A binder to this site on a Leviviricetes coat protein faces a chemically mixed surface, where strands and adjoining loops place hydrophobic side chains among polar, acidic and basic ones. It must cover the nonpolar atoms without leaving buried charges unpaired.

Target sequence: MFADPQVVTINTVANSMPRVMTGNLTSSYSLADRTLQLNISSQITNAGRVRHTVELVKKKVAADPVTAINDTVQTTYRFIIDREGYGFTVTDVQNDVAGLVAWLSSANVAKLYGTES

Starting nanobody (VHH) sequence: QVKLEESGGGLVQAGGSLRLSCAASGSLSNVVLTGWFRQAPGKEREFVADIILFDGKTYYADSVKGRFTIYRDNYKNTVYLQMNSLKPEDTAVYYCNALSYPNNRDYWGQGTQVTVSS

Predicted starting complex, target first:
């Protein structure tokens, strides 16, 4: 069971998000002002594949640079582990995830932002 | 779709009380969190209070703790904000909000004016 609250630290600021929903293989956590949410879920298909999803949702008010009208804008950061129900151990998955997280350096994120592939 | 309708705003003297109501209708099964925000002229909209629907826990902005109480009528799909010991700085348009999951969508009411005179 994931803890309540969940804390995500962004640019040295700890964001403590209480649990706002829990269901079958799912939980959602949110700041009171709705500006940061963490969603955690798993799905098991009929074929026995397992999908683990973590979403970090950030919302803010920003002016459209063309119209100058303020609107709520959103970025979602989604991480998915889509696996067989066998073959990859928890240790295998942990090691693979650590590699991907290390690859997501500031430099590589900047290249993604610039739509490089 | 979720629709929210606020009521109960008005003019009140400092030290007085008001109760705001937010009636919700539409597709409510995905709503996980409801609450109140407020916006004074020239300021950004700020959080006031919320209530988590599955367990009833409540959270408040520091500026209203001890004076405001959020609560819910389980039978009417209505969330209330009891505002006591009102101050002129509480003057704002008050908005009801609902957060839904899994689409992470916010729904807003049209707002109700609260004016606290000194």
């Amino acid at each position: 069971m994931f803890a309540d609250p969940q804390v995500v630290t962004i640019n040295t600021v700890a964001n403590s998000m209480p649990r706002v929903m829990t269901g079958n293989l799912t939980s959602s956590y949110s700041l009171a002002d709705r500006t940061l949410q963490l969603n955690i879920s798993s799905q098991i298909t009929n074929a026995g594949r397992v999908r683990h999803t973590v979403e970090l949702v950030k919302k803010k008010v920003a002016a459209d640079p063309v119209t100058a009208i303020n609107d709520t804008v959103q970025t979602t950061y989604r991480f998915i582990i889509d696996r067989e129900g066998y073959g990859f151990t928890v240790t295998d998955v942990q090691n693979d995830v650590a590699g991907l997280v290390a690859w997501l350096s500031s430099a590589n994120v900047a290249k993604l932002y610039g739509t490089e592939s | 779709q979720v629709k929210l309708e606020e009521s109960g705003g008005g003019l009140v003297q400092a030290g007085g009380s008001l109760r705001l109501s937010c009636a919700a209708s539409g597709s409510l099964s995905n709503v996980v969190l409801t609450g109140w925000f407020r916006q004074a002229p020239g300021k950004e909209r700020e959080f006031v209070a919320d209530i988590i629907l599955f367990d009833g826990k409540t959270y408040y902005a520091d500026s209203v703790k001890g004076r405001f109480t959020i609560y819910r009528d389980n039978y009417k799909n209505t969330v209330y904000l009891q505002m006591n010991s009102l101050k002129p700085e509480d003057t704002a348009v008050y908005y009801c909000n609902a957060l839904s999951y899994p689409n992470n969508r916010d729904y807003w009411g049209q707002g109700t004016q609260v004016t606290v005179s000194s």

Residues are numbered sequentially along each chain, not by an antibody scheme. All structures and binding outcomes here are computed rather than measured.

In the starting model, the binder's CDR1 and CDR2 cover the target from Pro18 to Thr22, while its framework residues Phe37 and Phe47 rest on the target loop from Ala32 to Arg34. Binder Asp50 forms a salt bridge with target Arg34, and CDR3 reaches across the strands to target Lys59. Each design is made from, and compared with, the best sequence so far, called the template.

The first design carries L99H in CDR3, replacing a leucine that lies against target Arg34 and Gln37. With L99H, the binder likely ranks below the template in predicted affinity. No reliable bound arrangement emerges, so the histidine's contacts are unknown. A polar ring may be a poor substitute for an aliphatic group against the methylenes of these target side chains.

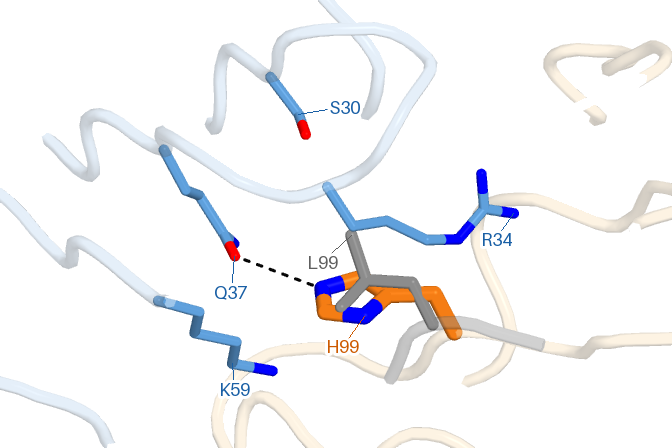
The L99H site, with the old side chain in gray, the new one in orange and target Ser30, Arg34, Gln37 and Lys59 in blue. Throughout, dashed lines are the polar contacts of just the one model drawn; the text counts only contacts that most of the models share.

Y101M replaces a CDR3 tyrosine that contacts target Met21, Ser28 and Asn39 and hydrogen bonds to target Thr26. Predicted affinity improves, and this design becomes the template. Met101 lies against target Ser28 and Gln37, binder Pro102 gains a backbone hydrogen bond to target Asn39, and binder Val32 now touches target Val20. The slimmer, flexible side chain may let CDR3 settle better on the strands, outweighing the lost bond to Thr26.

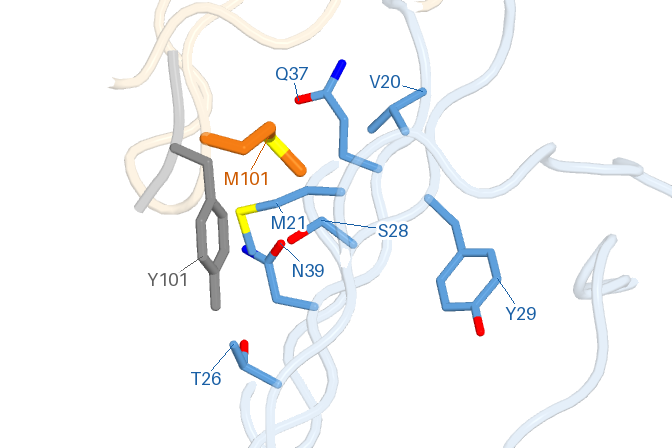
Y101M with target Met21, Thr26, Ser28, Gln37 and Asn39.

The next design combines L99D and D106W in CDR3. Binder Leu99 contacts target Arg34 and Gln37, and binder Asp106 forms salt bridges with target Arg34 and Lys59. The affinity prediction is a large decline from the template. The complex cannot be modelled with confidence. Losing nonpolar contact at 99 and losing the charge at 106 are both plausible causes, and their effects cannot be separated here.

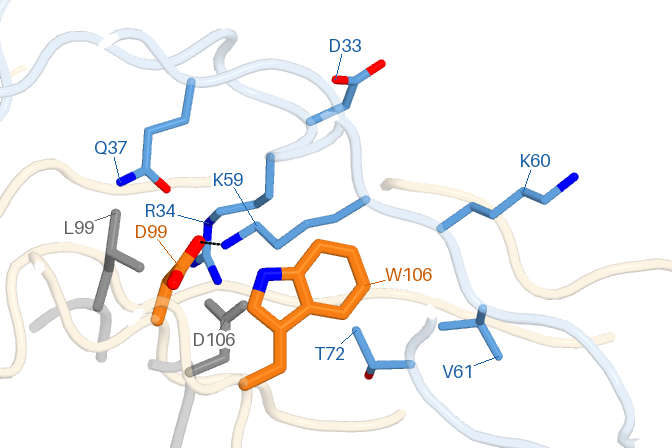
L99D and D106W with target Arg34, Gln37, Lys59 and nearby residues.

In CDR1, T34D alters a threonine that only grazes target Arg34. This mutation is predicted to weaken binding, and it yields no dependable pose. Although an acid near an arginine might seem attractive, a carboxylate that is poorly placed for pairing may cost more to desolvate than it recovers.

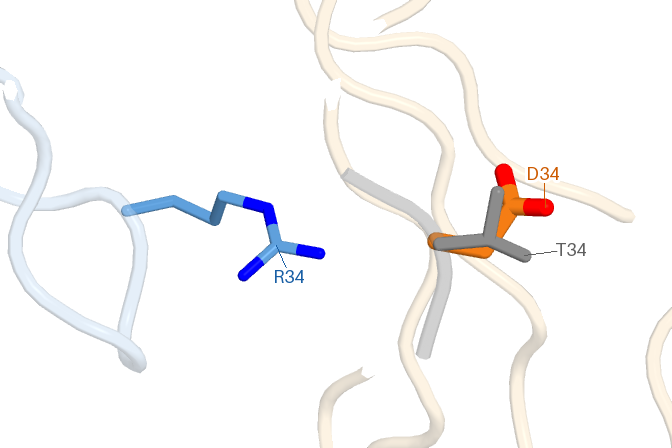
Binder mutation T34D with target Arg34.

F54A removes a CDR2 ring that covers target Arg19, Val20 and Met21. With F54A, the binder is expected to rank alongside the template, which keeps Phe54. The alanine retains only a marginal contact with target Val20, suggesting that the ring contributes less than its footprint implies.

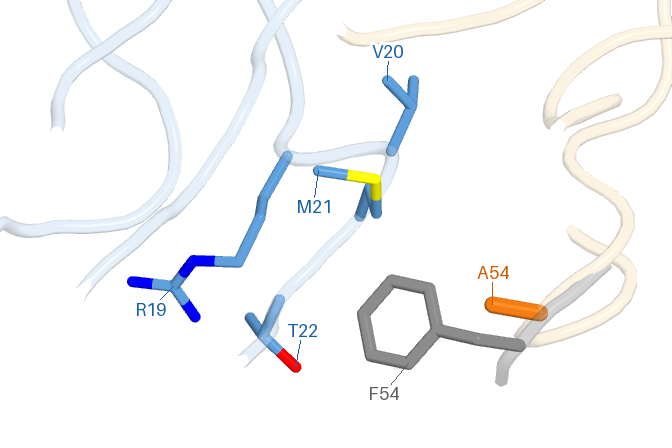
F54A with target Arg19, Val20, Met21 and Thr22.

T34M in CDR1 is paired with N104S in CDR3. Binder Thr34 lies just within reach of target Arg34. Binder Asn104 hydrogen bonds to target Asn39 and Glu55, touches target Val57 and makes a backbone hydrogen bond to target Lys59. Computed affinity for the pair is improved, and both mutations enter the template. Met34 still only brushes the arginine, while Ser104 keeps the Val57 and Lys59 interactions and gives up the bonds to Asn39 and Glu55. These contacts do not explain the gain, and neither mutation can be credited alone.

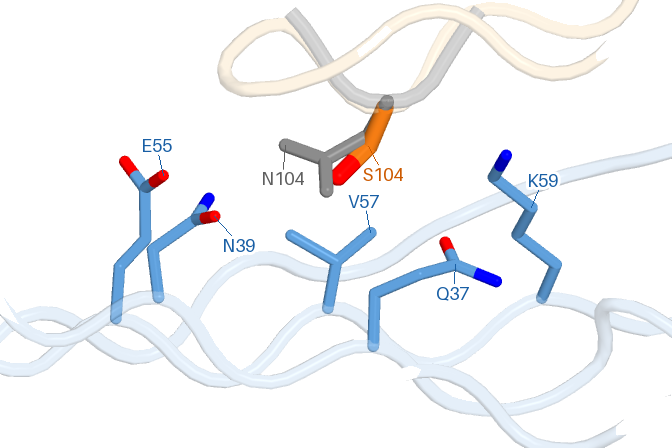
N104S with target Gln37, Asn39, Glu55, Val57 and Lys59.

M101Y restores the starting tyrosine in place of the methionine that rests on target Ser28 and Gln37. The result is a steep decline in predicted affinity. Tyr101 recovers its contacts with target Met21, Ser28 and Asn39 and its hydrogen bond to target Thr26. Binder Phe54 also reaches target Thr22 and binder Ser104 bonds to target Asn39, but the backbone bond from binder Pro102 to Asn39 disappears. The exchange favors methionine in both directions, which suggests that the CDR3 placement allowing this backbone bond matters more than the tyrosine's own contacts.

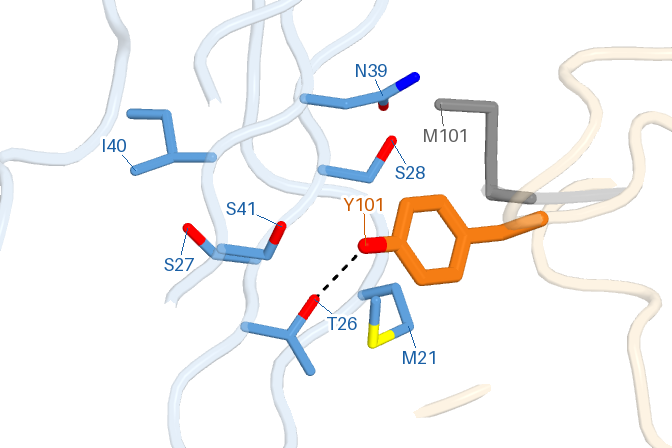
M101Y with target Met21, Thr26, Ser28 and Asn39.

L33Y changes a CDR1 leucine that sits against target Val20 and Arg34. The mutation weakens modelled binding, and Leu33 stays. Tyr33 keeps those partners, extends over target Ser30, Leu31 and Ala32, and hydrogen bonds to the Ser30 backbone. The added contacts do not account for the loss, although a rigid ring may fit this space only with strain.

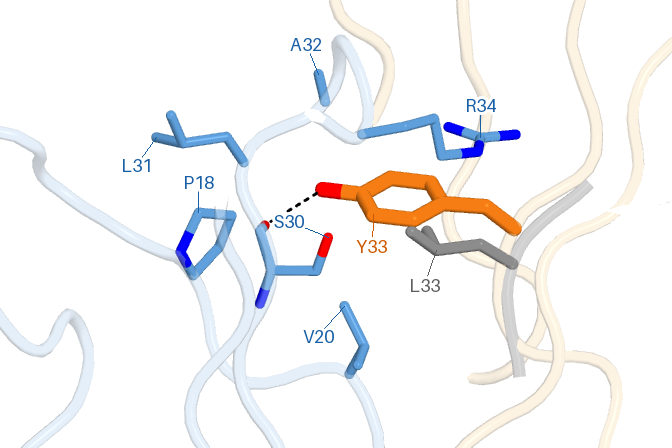
L33Y with target Val20, Ser30, Leu31, Ala32 and Arg34.

Another design combines L33F with F54L. In the template, Leu33 touches target Val20 and Arg34, and Phe54 spans target Arg19 to Met21. With these mutations, the binder likely ranks far below the template in predicted affinity. Phe33 covers the same target residues as Tyr33, Leu54 touches only target Val20, and binder Ser104 gains a hydrogen bond to target Gln37. The earlier single mutations cast more suspicion on the ring at 33, but a cost from Leu54 is not excluded.

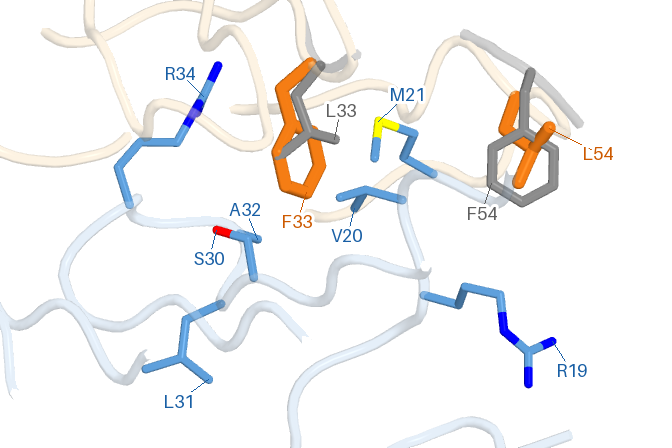
L33F and F54L with target Arg19 to Met21, Ser30 to Ala32, and Arg34.

In CDR2, I52Y and K57Y replace an isoleucine resting on target Val20 and a lysine that forms a salt bridge with target Asp4. Predicted affinity for this design is severely compromised, and the binder's placement is uncertain. Crowding near Val20, loss of the charge pair, or both could be responsible.

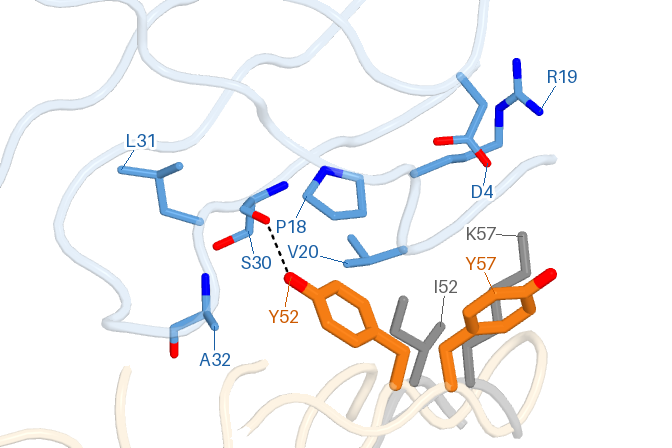
I52Y and K57Y with target Asp4, Pro18, Val20 and nearby residues.

G35N adds a side chain to a CDR1 glycine that makes only glancing contact with target Arg34. Computed affinity falls far below that of the template, with no trustworthy model of the complex. One possibility is that the binder has little room for a side chain here, close to where it receives the arginine.

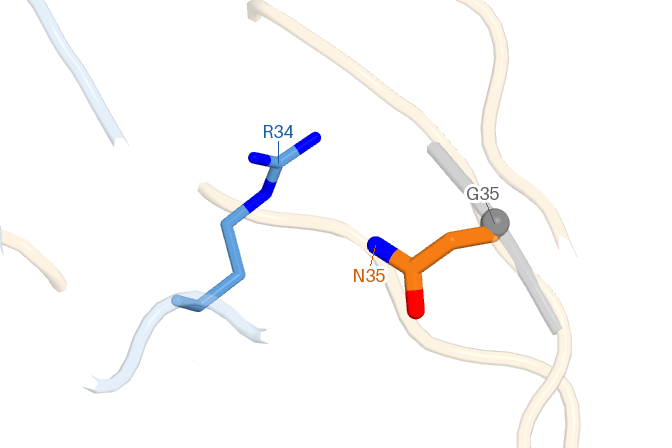
G35N with target Arg34.

S104K replaces the CDR3 serine that touches target Val57 and makes a backbone hydrogen bond to target Lys59. The mutation is expected to weaken binding greatly. Its contacts cannot be assigned reliably, but a long, positively charged side chain could crowd the strand surface or be repelled by Lys59.

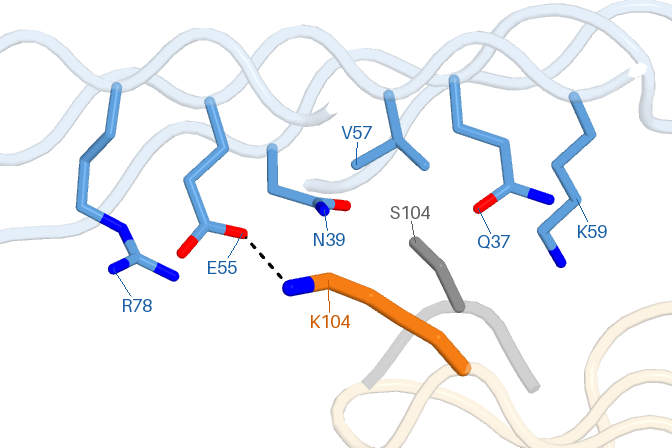
S104K with target Asn39, Glu55, Val57, Lys59 and Arg78.

L33M again varies the CDR1 leucine in contact with target Val20 and Arg34. With L33M, the binder is predicted to rank far above the template, and the mutation is carried forward. Met33 preserves the leucine's contacts and adds target Ser30, without pressing on target Leu31 and Ala32 as the aromatic residues do. An unbranched, flexible chain probably fills this space more comfortably than either leucine or a ring.

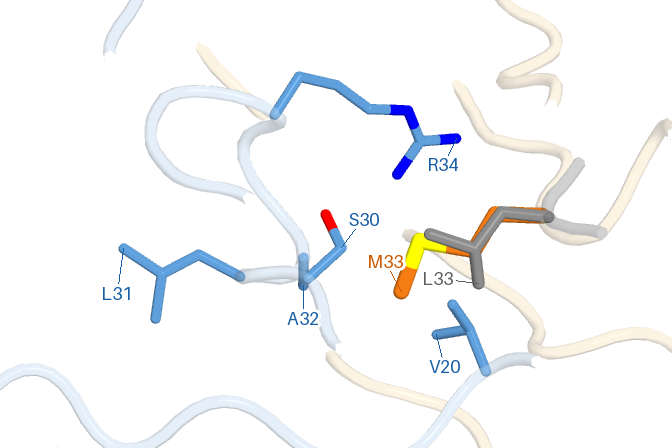
L33M with target Val20, Ser30, Leu31, Ala32 and Arg34.

S104D puts an acid in place of the serine next to target Val57 and Lys59. Modelled affinity is heavily compromised, and no bound geometry is well supported. Because lysine also fares badly here, simple charge complementarity is an unlikely explanation. The position may instead disfavor burying a charge of either sign, with target Glu55 and Lys59 both nearby.

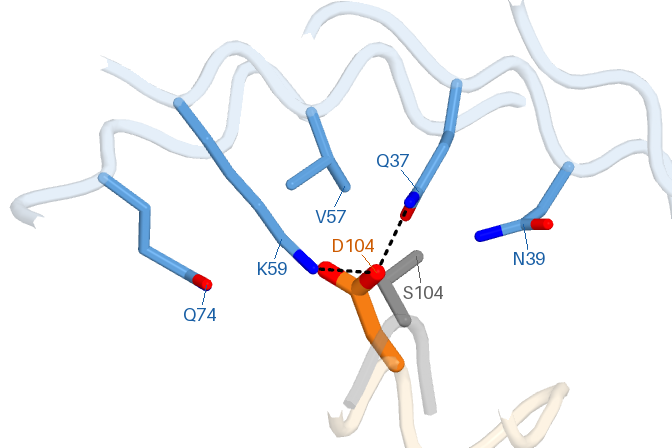
S104D with target Gln37, Asn39, Val57, Lys59 and Gln74.

D106F replaces the CDR3 aspartate that pairs with target Arg34 and Lys59. The prediction is a sharp drop in affinity from the template. Phe106 lies against the same residues but cannot form salt bridges, and binder Met33 loses contact with target Ser30. Nonpolar contact appears unable to replace charge pairing here, consistent with the earlier design containing D106W.

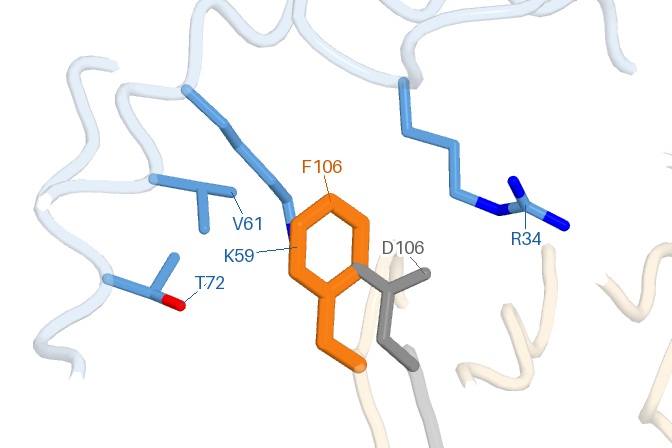
D106F with target Arg34, Lys59, Val61 and Thr72.

M33Y in CDR1 is combined with N97Y in CDR3. Binder Met33 contacts target Val20, Ser30 and Arg34, and binder Asn97 both touches and hydrogen bonds to that arginine. Together, the mutations are predicted to weaken binding greatly, and they leave the pose unresolved. Tyrosine at 33 is already disfavored in an earlier template, and another ring at 97 may crowd the arginine, although that effect is not isolated.

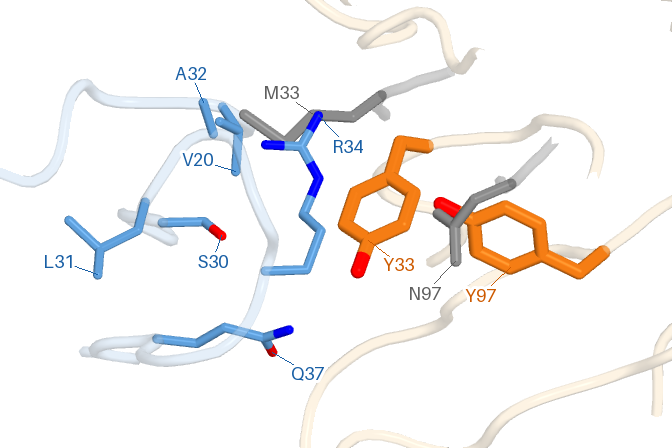
M33Y and N97Y with target Val20, Ser30, Arg34 and Gln37.

The best design overall carries L33M, T34M, Y101M and N104S. Its interface is modelled with confidence, and its predicted binding is far better than that of the starting nanobody.

Final sequence: QVKLEESGGGLVQAGGSLRLSCAASGSLSNVVMMGWFRQAPGKEREFVADIILFDGKTYYADSVKGRFTIYRDNYKNTVYLQMNSLKPEDTAVYYCNALSMPNSRDYWGQGTQVTVSS

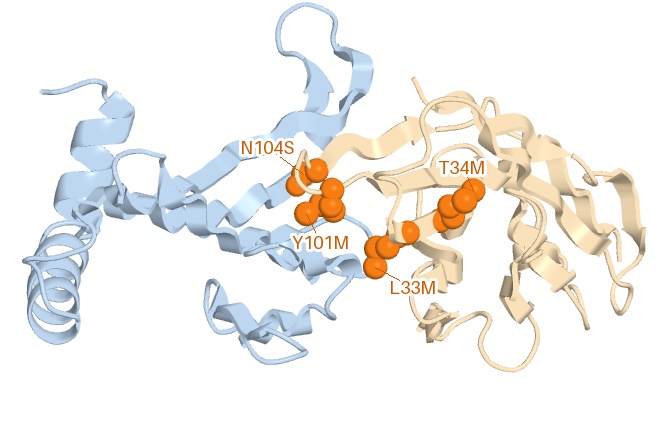
The whole final complex, with the target in pale blue, the binder in pale orange and the side chains that differ from the start as orange spheres.

The predictions favor a binder that surrounds target Arg34 with both polar and nonpolar partners. Binder Asp50 and Asp106 pair with its charge, Asn97 hydrogen bonds to it, and Met33, Phe37 and Leu99 lie against it. Single mutations support an aliphatic residue at 99 and an acid at 106, which also engages target Lys59. The roles of binder Asp50 and Asn97 rest mainly on the modelled structure, as do those of binder Phe37, Phe47, Ile52 and Tyr59, which cover the target around Pro18, Val20 and Ala32 to Arg34.

At binder positions 33 and 101, the predictions favor flexible methionine, facing target Val20 and Ser30 in the first case and target Ser28 and Gln37 in the second. They also favor a small, neutral residue at binder position 104 and a CDR3 that keeps its backbone hydrogen bonds to target Asn39 and Lys59. Binder position 54 tolerates alanine, and position 34 accepts methionine, at least alongside Ser104. The binder changes to avoid are aromatic rings at 33, 101 and 106, polar replacements at 99, either charge at 104, aspartate at 34, asparagine at 35, and paired tyrosines at 52 and 57. On this surface, predicted binding appears to depend more on fit and charge pairing than on how much of the target a side chain touches.